An arginine stands on one strand of the META domain-containing protein from Acinetobacter ursingii, its positive charge beside a patch of leucine, valine and phenylalanine. An antibody Fv covers this site and the surrounding loops. All structures and binding outcomes here are computed, and none comes from an assay.

Target: MLYQQHWVATEINGFQVESSEKTPQIQFDSSSKRFSGSDGCNQIMGSFNTTDDHLSFGQIASTKMMCPDANSLTATQYQQALAKVTSYRASSQLLVLFDQNGQTLIAFKKADT

Starting design: VH: EVQLQQSGPELVQPGASVKISCKTSGYDITELRIHWVKQSHGKSLEWIGGIWAETLRTSYKQSFKDKATLTVDKSSSTAYMELNSLTSEDSAVYYCATDSGEYWGQGTLVTVSA VL: DILLTQSPAILSVSPGERVSFSCRASQSVLKFLHWFQQRINGSPRLLIEYATYSISGIPSRFSGSGSGTDFTLTINSVESEDIADYYCQQTRTEPYTFGSGTKLEIK

Structure prediction before any mutation:
């Protein structure tokens, strides 16, 4: 259920993220093995690897926009969380990313549009 | 939408084997893990095992390792569970389900005659 | 194996009442806990995944809370169609396990 979906972050490190146009987003391309999206401030992209329930991200490329302090904090927390990801679970409506100990790093909902 | 369609009910003799099918439609089975669950009459649910359809990697509850065999035919988008050496204790409804239980098959009743 | 203890075995309530189902794990399952409804002659139906996440198509009167070892499913205003058995399941550690269930009766 990971592919062909646009995912909008709802939680980072257990804290709710307010839904807005500035909310972190991600999608995964199965053919290129590349992800793209936003960290809430900048557009980000890179490679990913997955087998069964395992997931890891390669180096993250990012644009360099200036953002309000709240968006920059969210973006920093989001990218730090992505770097820790080792596994995932995806349903038709929910994507959850986990660290090596099974702790929830980021939860996403399916984008409405 | 994902749909899981199971094969019909089975009436079998002790010592026989049965192979239950679970046909997936509405999604690419290779992106799924298929779980199998036993429910004896009036009892709770018991996880048997699961199979990753892409890699065919399996895992089983220890009590089912010598009882159940999970397979997937990718070309037909169908998962299978074979139960061997059947006894009356194997009489139950058997379900297939996707990960976290978002989608379930309708169940397959297996009755082992005494 | 992680034991899930559901209590009580039977809940009997009137329509419109708030009801809570308890599920306790013998060791931490973090948030890897899911709630299911099973009506008579039906397959299990996912209500809440990962302890707290709502499922599209499930009435908003259903909610989940908890993490670690203590989990609660709540129906804030019970309706007659909610007559069913309710199960919790953990998926942190294989073998995955289910609770013994709580039967909801509507009076």
């Amino acid at each position: 259920m990971l592919y062909q979906q646009h995912w909008v972050a709802t939680e980072i490190n257990g804290f709710q993220v307010e839904s807005s146009e500035k909310t972190p987003q991600i999608q995964f391309d199965s053919s290129s093995k590349r992800f793209s999206g936003s960290d809430g401030c900048n557009q980000i992209m890179g490679s990913f690897n997955t087998t069964d329930d395992h997931l890891s991200f390669g180096q993250i490329a990012s644009t360099k926009m200036m953002c309000p302090d709240a968006n920059s904090l969210t973006a920093t927390q989001y990218q730090q969380a992505l770097a820790k990801v080792t596994s995932y679970r995806a349903s038709s409506q929910l994507l959850v990313l986990f660290d090596q100990n099974g702790q929830t790093l980021i939860a996403f909902k399916k984008a409405d549009t | 939408e994902v749909q899981l369609q199971q094969s019909g009910p089975e009436l079998v003799q002790p010592g026989a084997s049965v192979k239950i099918s679970c046909k997936t439609s509405g999604y690419d089975i290779t992106e799924l893990r298929i779980h199998w669950v036993k429910q004896s009459h009036g009892k709770s649910l018991e996880w048997i095992g699961g199979i990753w359809a892409e890699t065919l990697r399996t895992s089983y509850k220890q009590s089912f390792k010598d009882k159940a065999t999970l397979t997937v035919d990718k070309s037909s988008s169908t998962a299978y569970m074979e139960l061997n050496s059947l006894t009356s204790e194997d009489s139950a409804v058997y379900y297939c389900a996707t990960d976290s239980g978002e989608y379930w098959g309708q169940g397959t009743l297996v009755t082992v005659s005494a | 194996d992680i034991l899930l203890t559901q209590s009580p075995a039977i809940l009997s309530v009137s329509p419109g009442e708030r009801v809570s189902f308890s599920c306790r794990a013998s060791q931490s399952v973090l948030k890897f806990l899911h709630w299911f409804q099973q009506r008579i002659n039906g397959s299990p139906r996912l209500l809440i995944e990962y302890a707290t996440y709502s499922i599209s198509g499930i009435p908003s009167r259903f909610s989940g809370s908890g993490s670690g070892t203590d989990f609660t499913l709540t129906i804030n205003s019970v309706e007659s169609e909610d007559i069913a058995d309710y199960y919790c399941q953990q998926t942190r550690t294989e073998p995955y396990t289910f609770g013994s269930g709580t039967k909801l009766e509507i009076k």

Binder residues carry a VH or VL label and are numbered sequentially along each chain; unlabelled residues are the target's. Each mutant is compared with the baseline, the best design so far.

## Tryptophan in CDR-H1

Does VH L32W reduce predicted binding?

Result: Yes, it does. The leucine only grazes M1, while tryptophan rests against M1 and A90. However, VH Y27 loses its hydrogen bond to the M1 backbone, VH V2 leaves M1, and VH E102 leaves S91. The large ring may be crowding its neighbours.

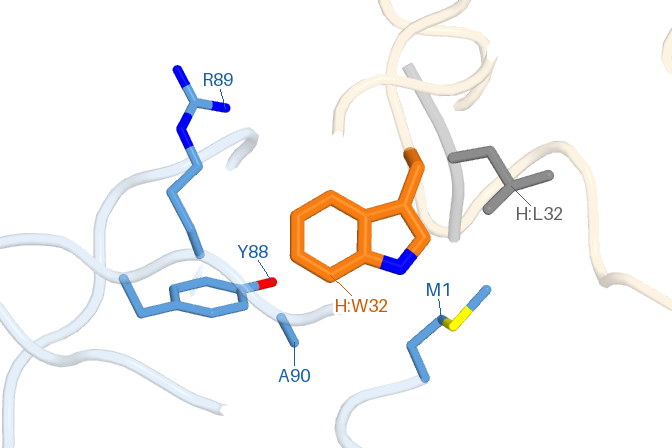
VH L32W near M1, R89 and A90, with the old side chain gray, the new one orange and target residues blue. Here and below, any dashes link polar atoms that lie close in one sampled model; only those that persist from model to model count as bonds in the text.

## Three aromatics replaced

Suppose VH W52N + VL F32T + VL Y50E were introduced. What would happen to binding?

Result: It would probably weaken sharply. VH N52 hydrogen-bonds to D52, where tryptophan lay across D52 and D53. VL T32 gives up F98 and G102, and VL E50 leaves F98 while forming a salt bridge with R89. Lost aromatic packing is a plausible cause, though no single change can be blamed.

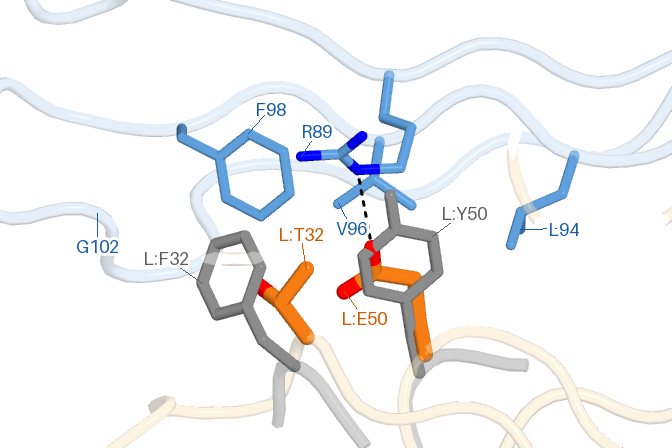
VL Y50E and VL F32T beside R89, L94, F98 and G102.

## Histidine in CDR-L1

I'm planning to introduce VL F32H. What happens to binding?

Result: Predicted binding increases. Like phenylalanine, histidine lies against F98, but its ring also hydrogen-bonds to the G102 backbone. A polar ring plausibly suits this border between a hydrophobic patch and a loop. Nearby, VL Y50 shifts from L94 to V96. This mutant becomes the baseline.

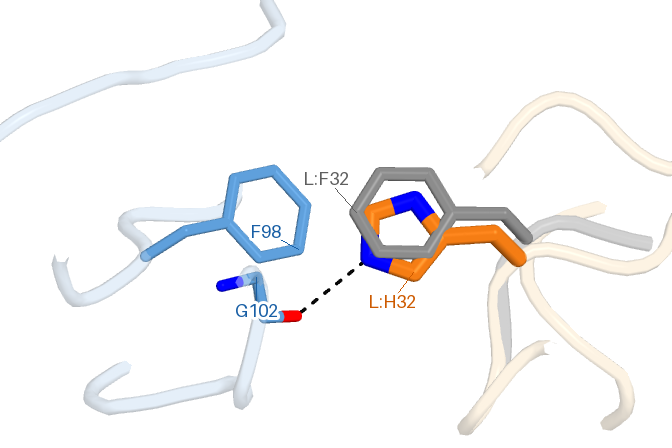
VL F32H with F98 and G102.

## Charges in CDR-L1 and CDR-L3

Does the VL H32K + VL E94D + VL Y96E mutant hold the target as well as before?

Result: Yes, about as well in the prediction. Lysine lies along F98 and G102 without histidine's hydrogen bond, so that bond may be dispensable here. Neither VL D94 nor VL E96 makes steady contact, and their predecessors made little or none. The baseline stays.

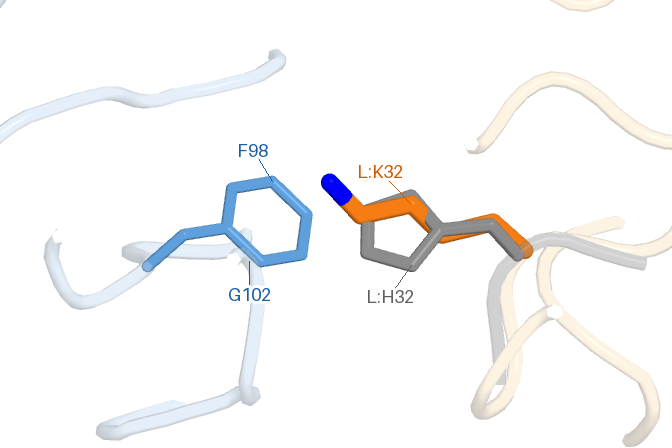
VL H32K against F98 and G102.

## Leucine in CDR-L3

How would VL T91L change engagement with the target?

Result: Modelled engagement is essentially unchanged. Threonine has no steady contact, whereas leucine leans on R89 and hydrogen-bonds to it through its own backbone. The added contact brings no clear gain, and the change is not kept.

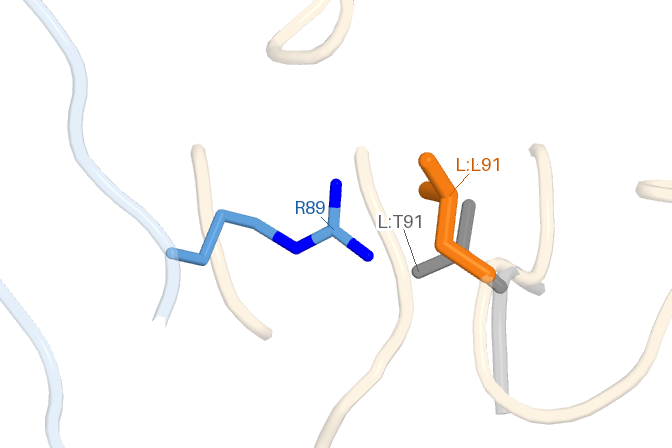
VL T91L next to R89.

## Two basic residues and a ring

Is binding lower or higher after VH E54K + VL K31R + VL L33F?

Result: Higher, as computed. VL K31 scarcely reaches E11, but arginine forms a salt bridge with it, and VL Y53 gains a hydrogen bond to T10. VH position 54 swaps one like-charge neighbour, D52, for another, K33. VL position 33 has no steady contact either way. The salt bridge is the likeliest explanation, though it is not tested alone. All three changes join the baseline.

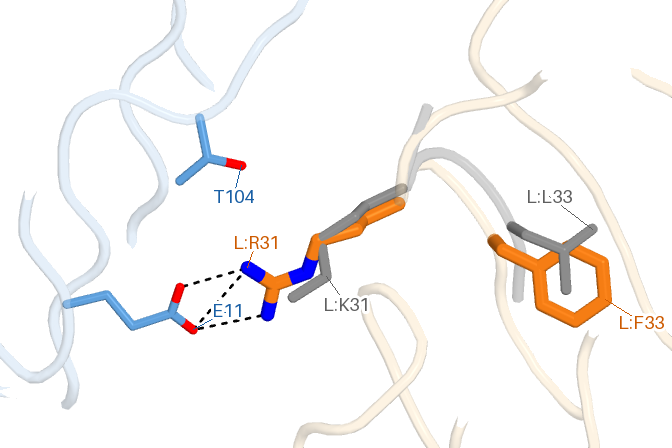
VL K31R and VL L33F, shown with E11 and T104.

## Glutamate in CDR-L2

Does VL Y50E alone reduce predicted binding?

Result: No, binding holds. Tyrosine covers V96, F98 and T104 and hydrogen-bonds to T104. Glutamate instead touches L94 and pairs with R89, while VH D99 loses its own salt bridge to R89. The arginine seems simply to change partners. This hints that the earlier triple mutant with VL Y50E suffered from its other changes, although the baseline has since moved.

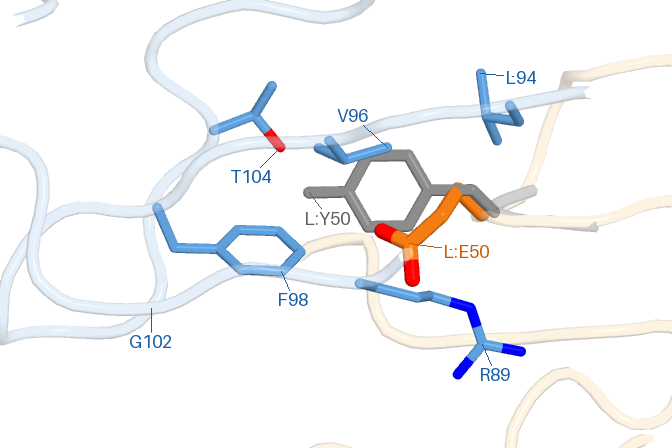
VL Y50E among R89, L94, V96, F98 and T104.

## Rings across VL

Suppose VL Y53H + VL I55Y + VL T91F were introduced. What would happen to binding?

Result: Probably little change. Histidine keeps tyrosine's contact with L94 but drops its hydrogen bonds to T10 and E11. VL Y55 and VL F91 settle against Q93 and R89, which the old residues only brushed. Gains and losses may cancel, and the baseline stays.

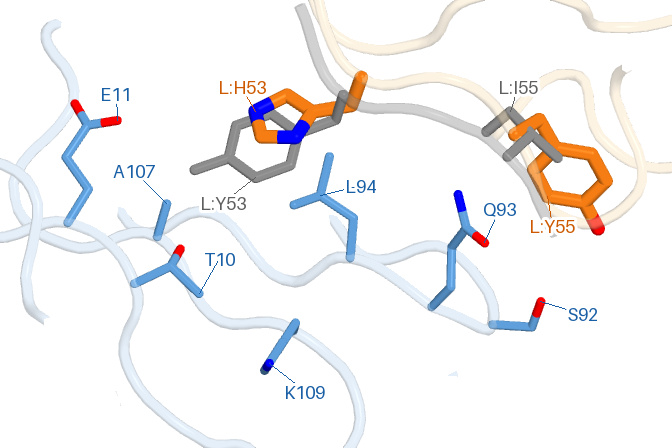
VL Y53H and VL I55Y near T10, E11, Q93 and L94.

## Phenylalanine in CDR-H1

I'm planning to introduce VH L32F. What happens to binding?

Result: Predicted binding stays put. Phenylalanine makes fuller contact with M1 than leucine does and, unlike tryptophan, leaves the VH Y27 hydrogen bond intact. There appears to be room for the smaller ring, but no reward.

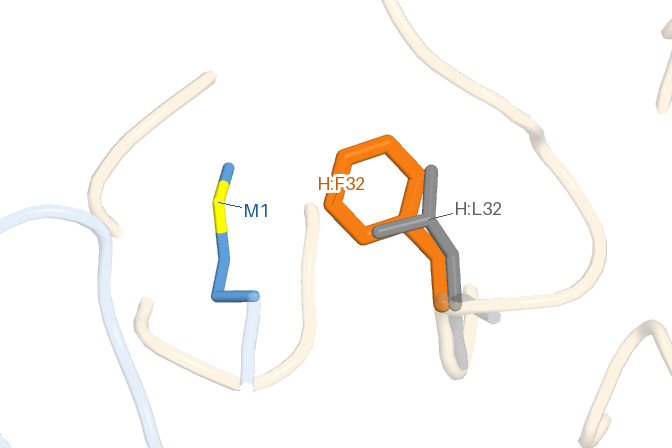
VH L32F beside M1.

## Changes in CDR-H3 and CDR-L2

Does the VH S100T + VH E102W + VL Y53F mutant hold the target as well as before?

Result: No, it is predicted to hold less well. VH E102 hydrogen-bonds to both the backbone and side chain of S92, while tryptophan finds no steady contact. VH position 100 moves from S91 to M1, and VL E49 loses its hydrogen bond to S91. VL F53 touches E11, L94 and A107 but lacks tyrosine's bonding hydroxyl. Since the mutant with VL Y53H tolerated losing those bonds, suspicion falls on VH E102W.

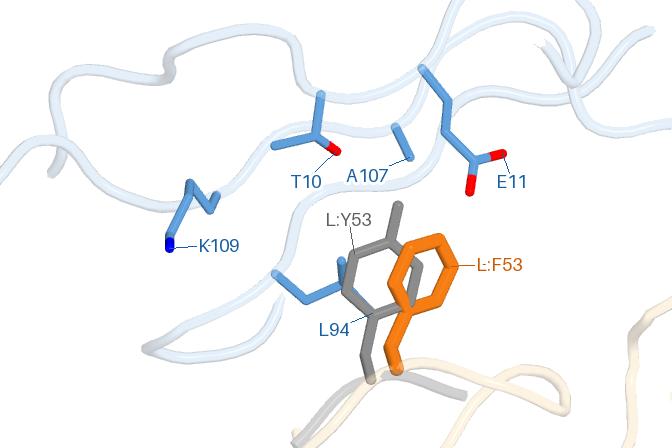
VL Y53F with T10, E11, L94 and A107.

## Isoleucine and two asparagines

How would VH E31I + VH T55N + VL L30N change engagement with the target?

Result: It greatly weakens modelled engagement. VH I31 loses glutamate's contact with Y3 and only skims M1. VH N55 still hydrogen-bonds to D52, but without threonine's close packing. VL N30 bonds to the N101 backbone, abandoning leucine's seat on G102 and Q103. Each change sheds packing, which may explain the drop, but their shares cannot be separated.

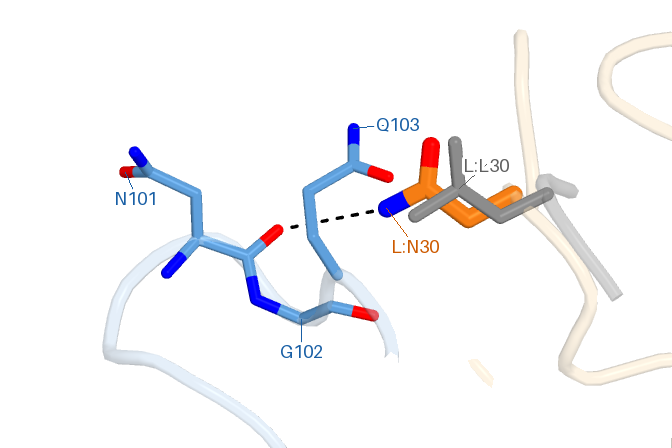
VL L30N by N101, G102 and Q103.

## Aspartate in CDR-H3

Is binding lower or higher after VH S100D?

Result: Neither; the prediction is essentially the same. Serine rests on S91, whereas aspartate forms a salt bridge with R89 as VH D99 loses its own. Again, an extra acid seems to replace the arginine's existing partner.

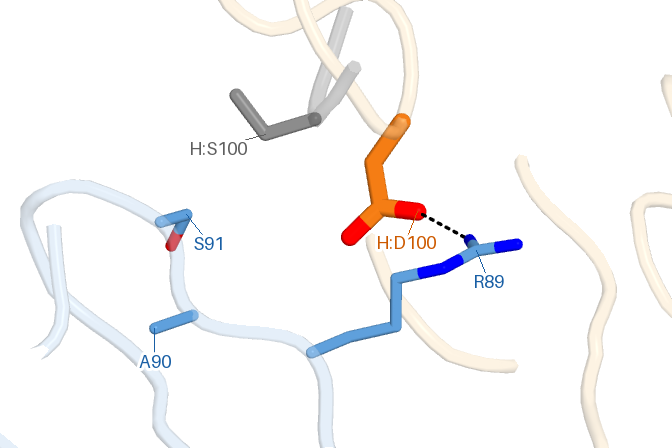
VH S100D near R89, A90 and S91.

## Lysine in CDR-L2

Does VL S56K reduce predicted binding?

Result: No, binding holds. The backbone hydrogen bond from VL S56 to Q93 gives way to lysine lying against that residue. Either contact appears adequate here.

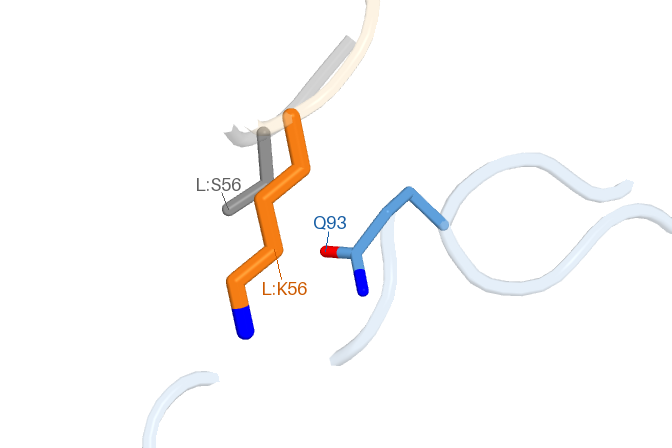
VL S56K next to Q93.

## Proline and two amides

Suppose VH G101P + VL I55N + VL R92Q were introduced. What would happen to binding?

Result: It would probably change very little. VH position 101 still has no steady contact, and VL position 55 still only brushes Q93. Glutamine loses the hydrogen bond from VL R92 to the N101 backbone, suggesting that this bond carries little weight.

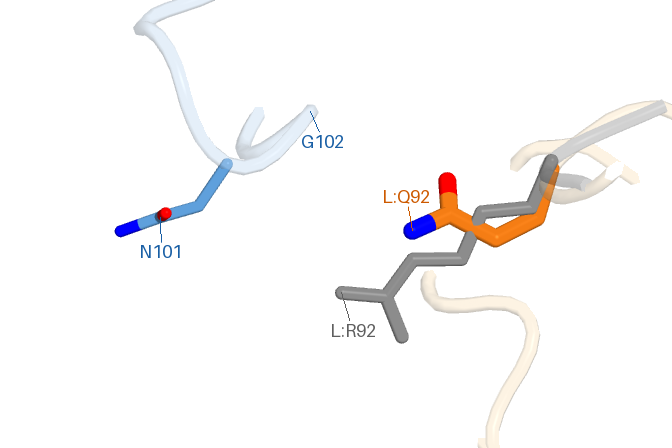
VL R92Q with N101 and G102.

## Threonine in CDR-H3

I'm planning to introduce VH S100T by itself. What happens to binding?

Result: Computed binding stays put. Threonine sits against S91 as serine does. Being harmless alone, it is unlikely to explain the earlier loss alongside VH E102W and VL Y53F.

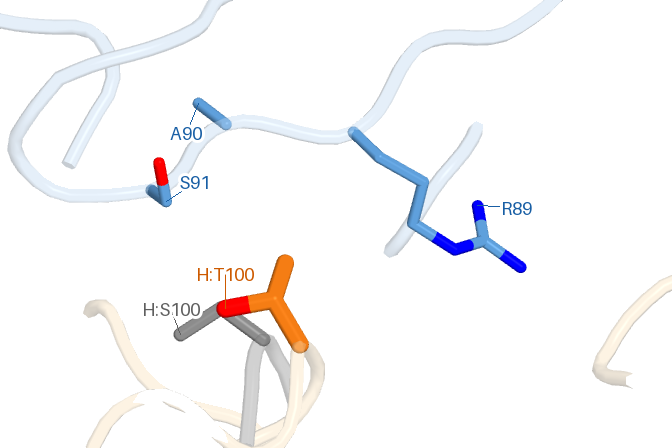
VH S100T beside R89, A90 and S91.

## Asparagine in CDR-H1

Does the VH Y27N mutant hold the target as well as before?

Result: Yes, about as well in the prediction. Tyrosine lies against M1 and hydrogen-bonds to its backbone, while asparagine hardly reaches it. The contacts do not explain this tolerance, and losing that bond is probably not the whole reason VH L32W fared poorly.

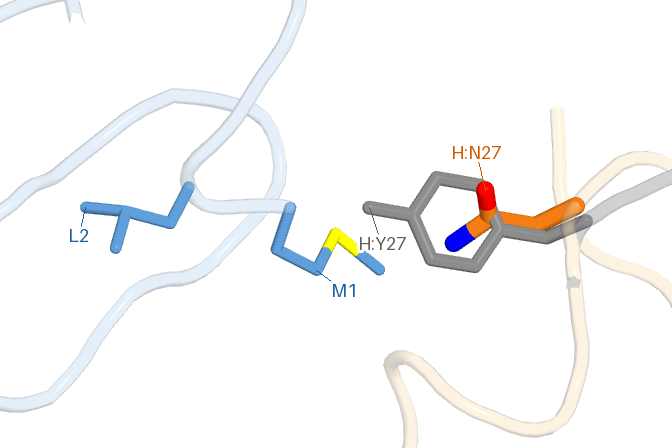
VH Y27N near M1 and L2.

## What the target wants

The best design carries VH E54K + VL K31R + VL F32H + VL L33F. It is predicted to bind far better than the start, with a confidently modelled interface.

Final design: VH: EVQLQQSGPELVQPGASVKISCKTSGYDITELRIHWVKQSHGKSLEWIGGIWAKTLRTSYKQSFKDKATLTVDKSSSTAYMELNSLTSEDSAVYYCATDSGEYWGQGTLVTVSA VL: DILLTQSPAILSVSPGERVSFSCRASQSVLRHFHWFQQRINGSPRLLIEYATYSISGIPSRFSGSGSGTDFTLTINSVESEDIADYYCQQTRTEPYTFGSGTKLEIK

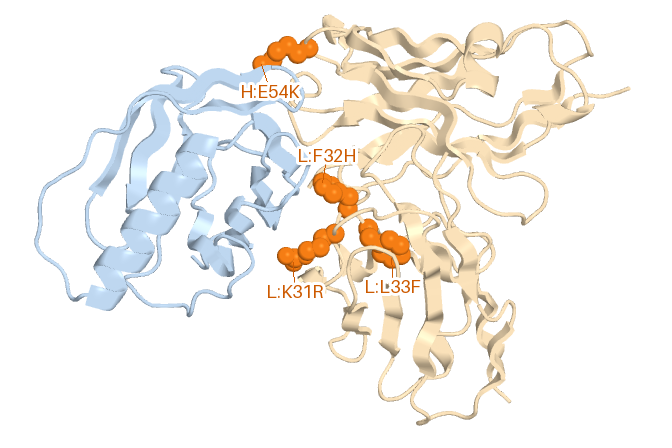
The final complex, with the target pale blue, the binder pale orange and side chains that differ from the start as orange spheres.

The predictions favor histidine at VL 32, against F98 and bonded to the G102 backbone, although lysine passes in combination. They also favor arginine at VL 31 facing E11, with the caveat that it arrived with other changes. R89 pairs with an acid, supplied by VH D99, and offering another at VH 100 or VL 50 gains nothing. VL Y50 and VL Y53 cover the hydrophobic strands but tolerate some substitution.

Evidence from combined changes favors keeping VH E102 bonded to S92, VH W52 and VH T55 against D52, VH E31 against Y3, and VL L30 on G102 and Q103. The predictions discourage tryptophan at VH 32 and, above all, giving up several well-packed side chains at once, even when new polar contacts form in their place.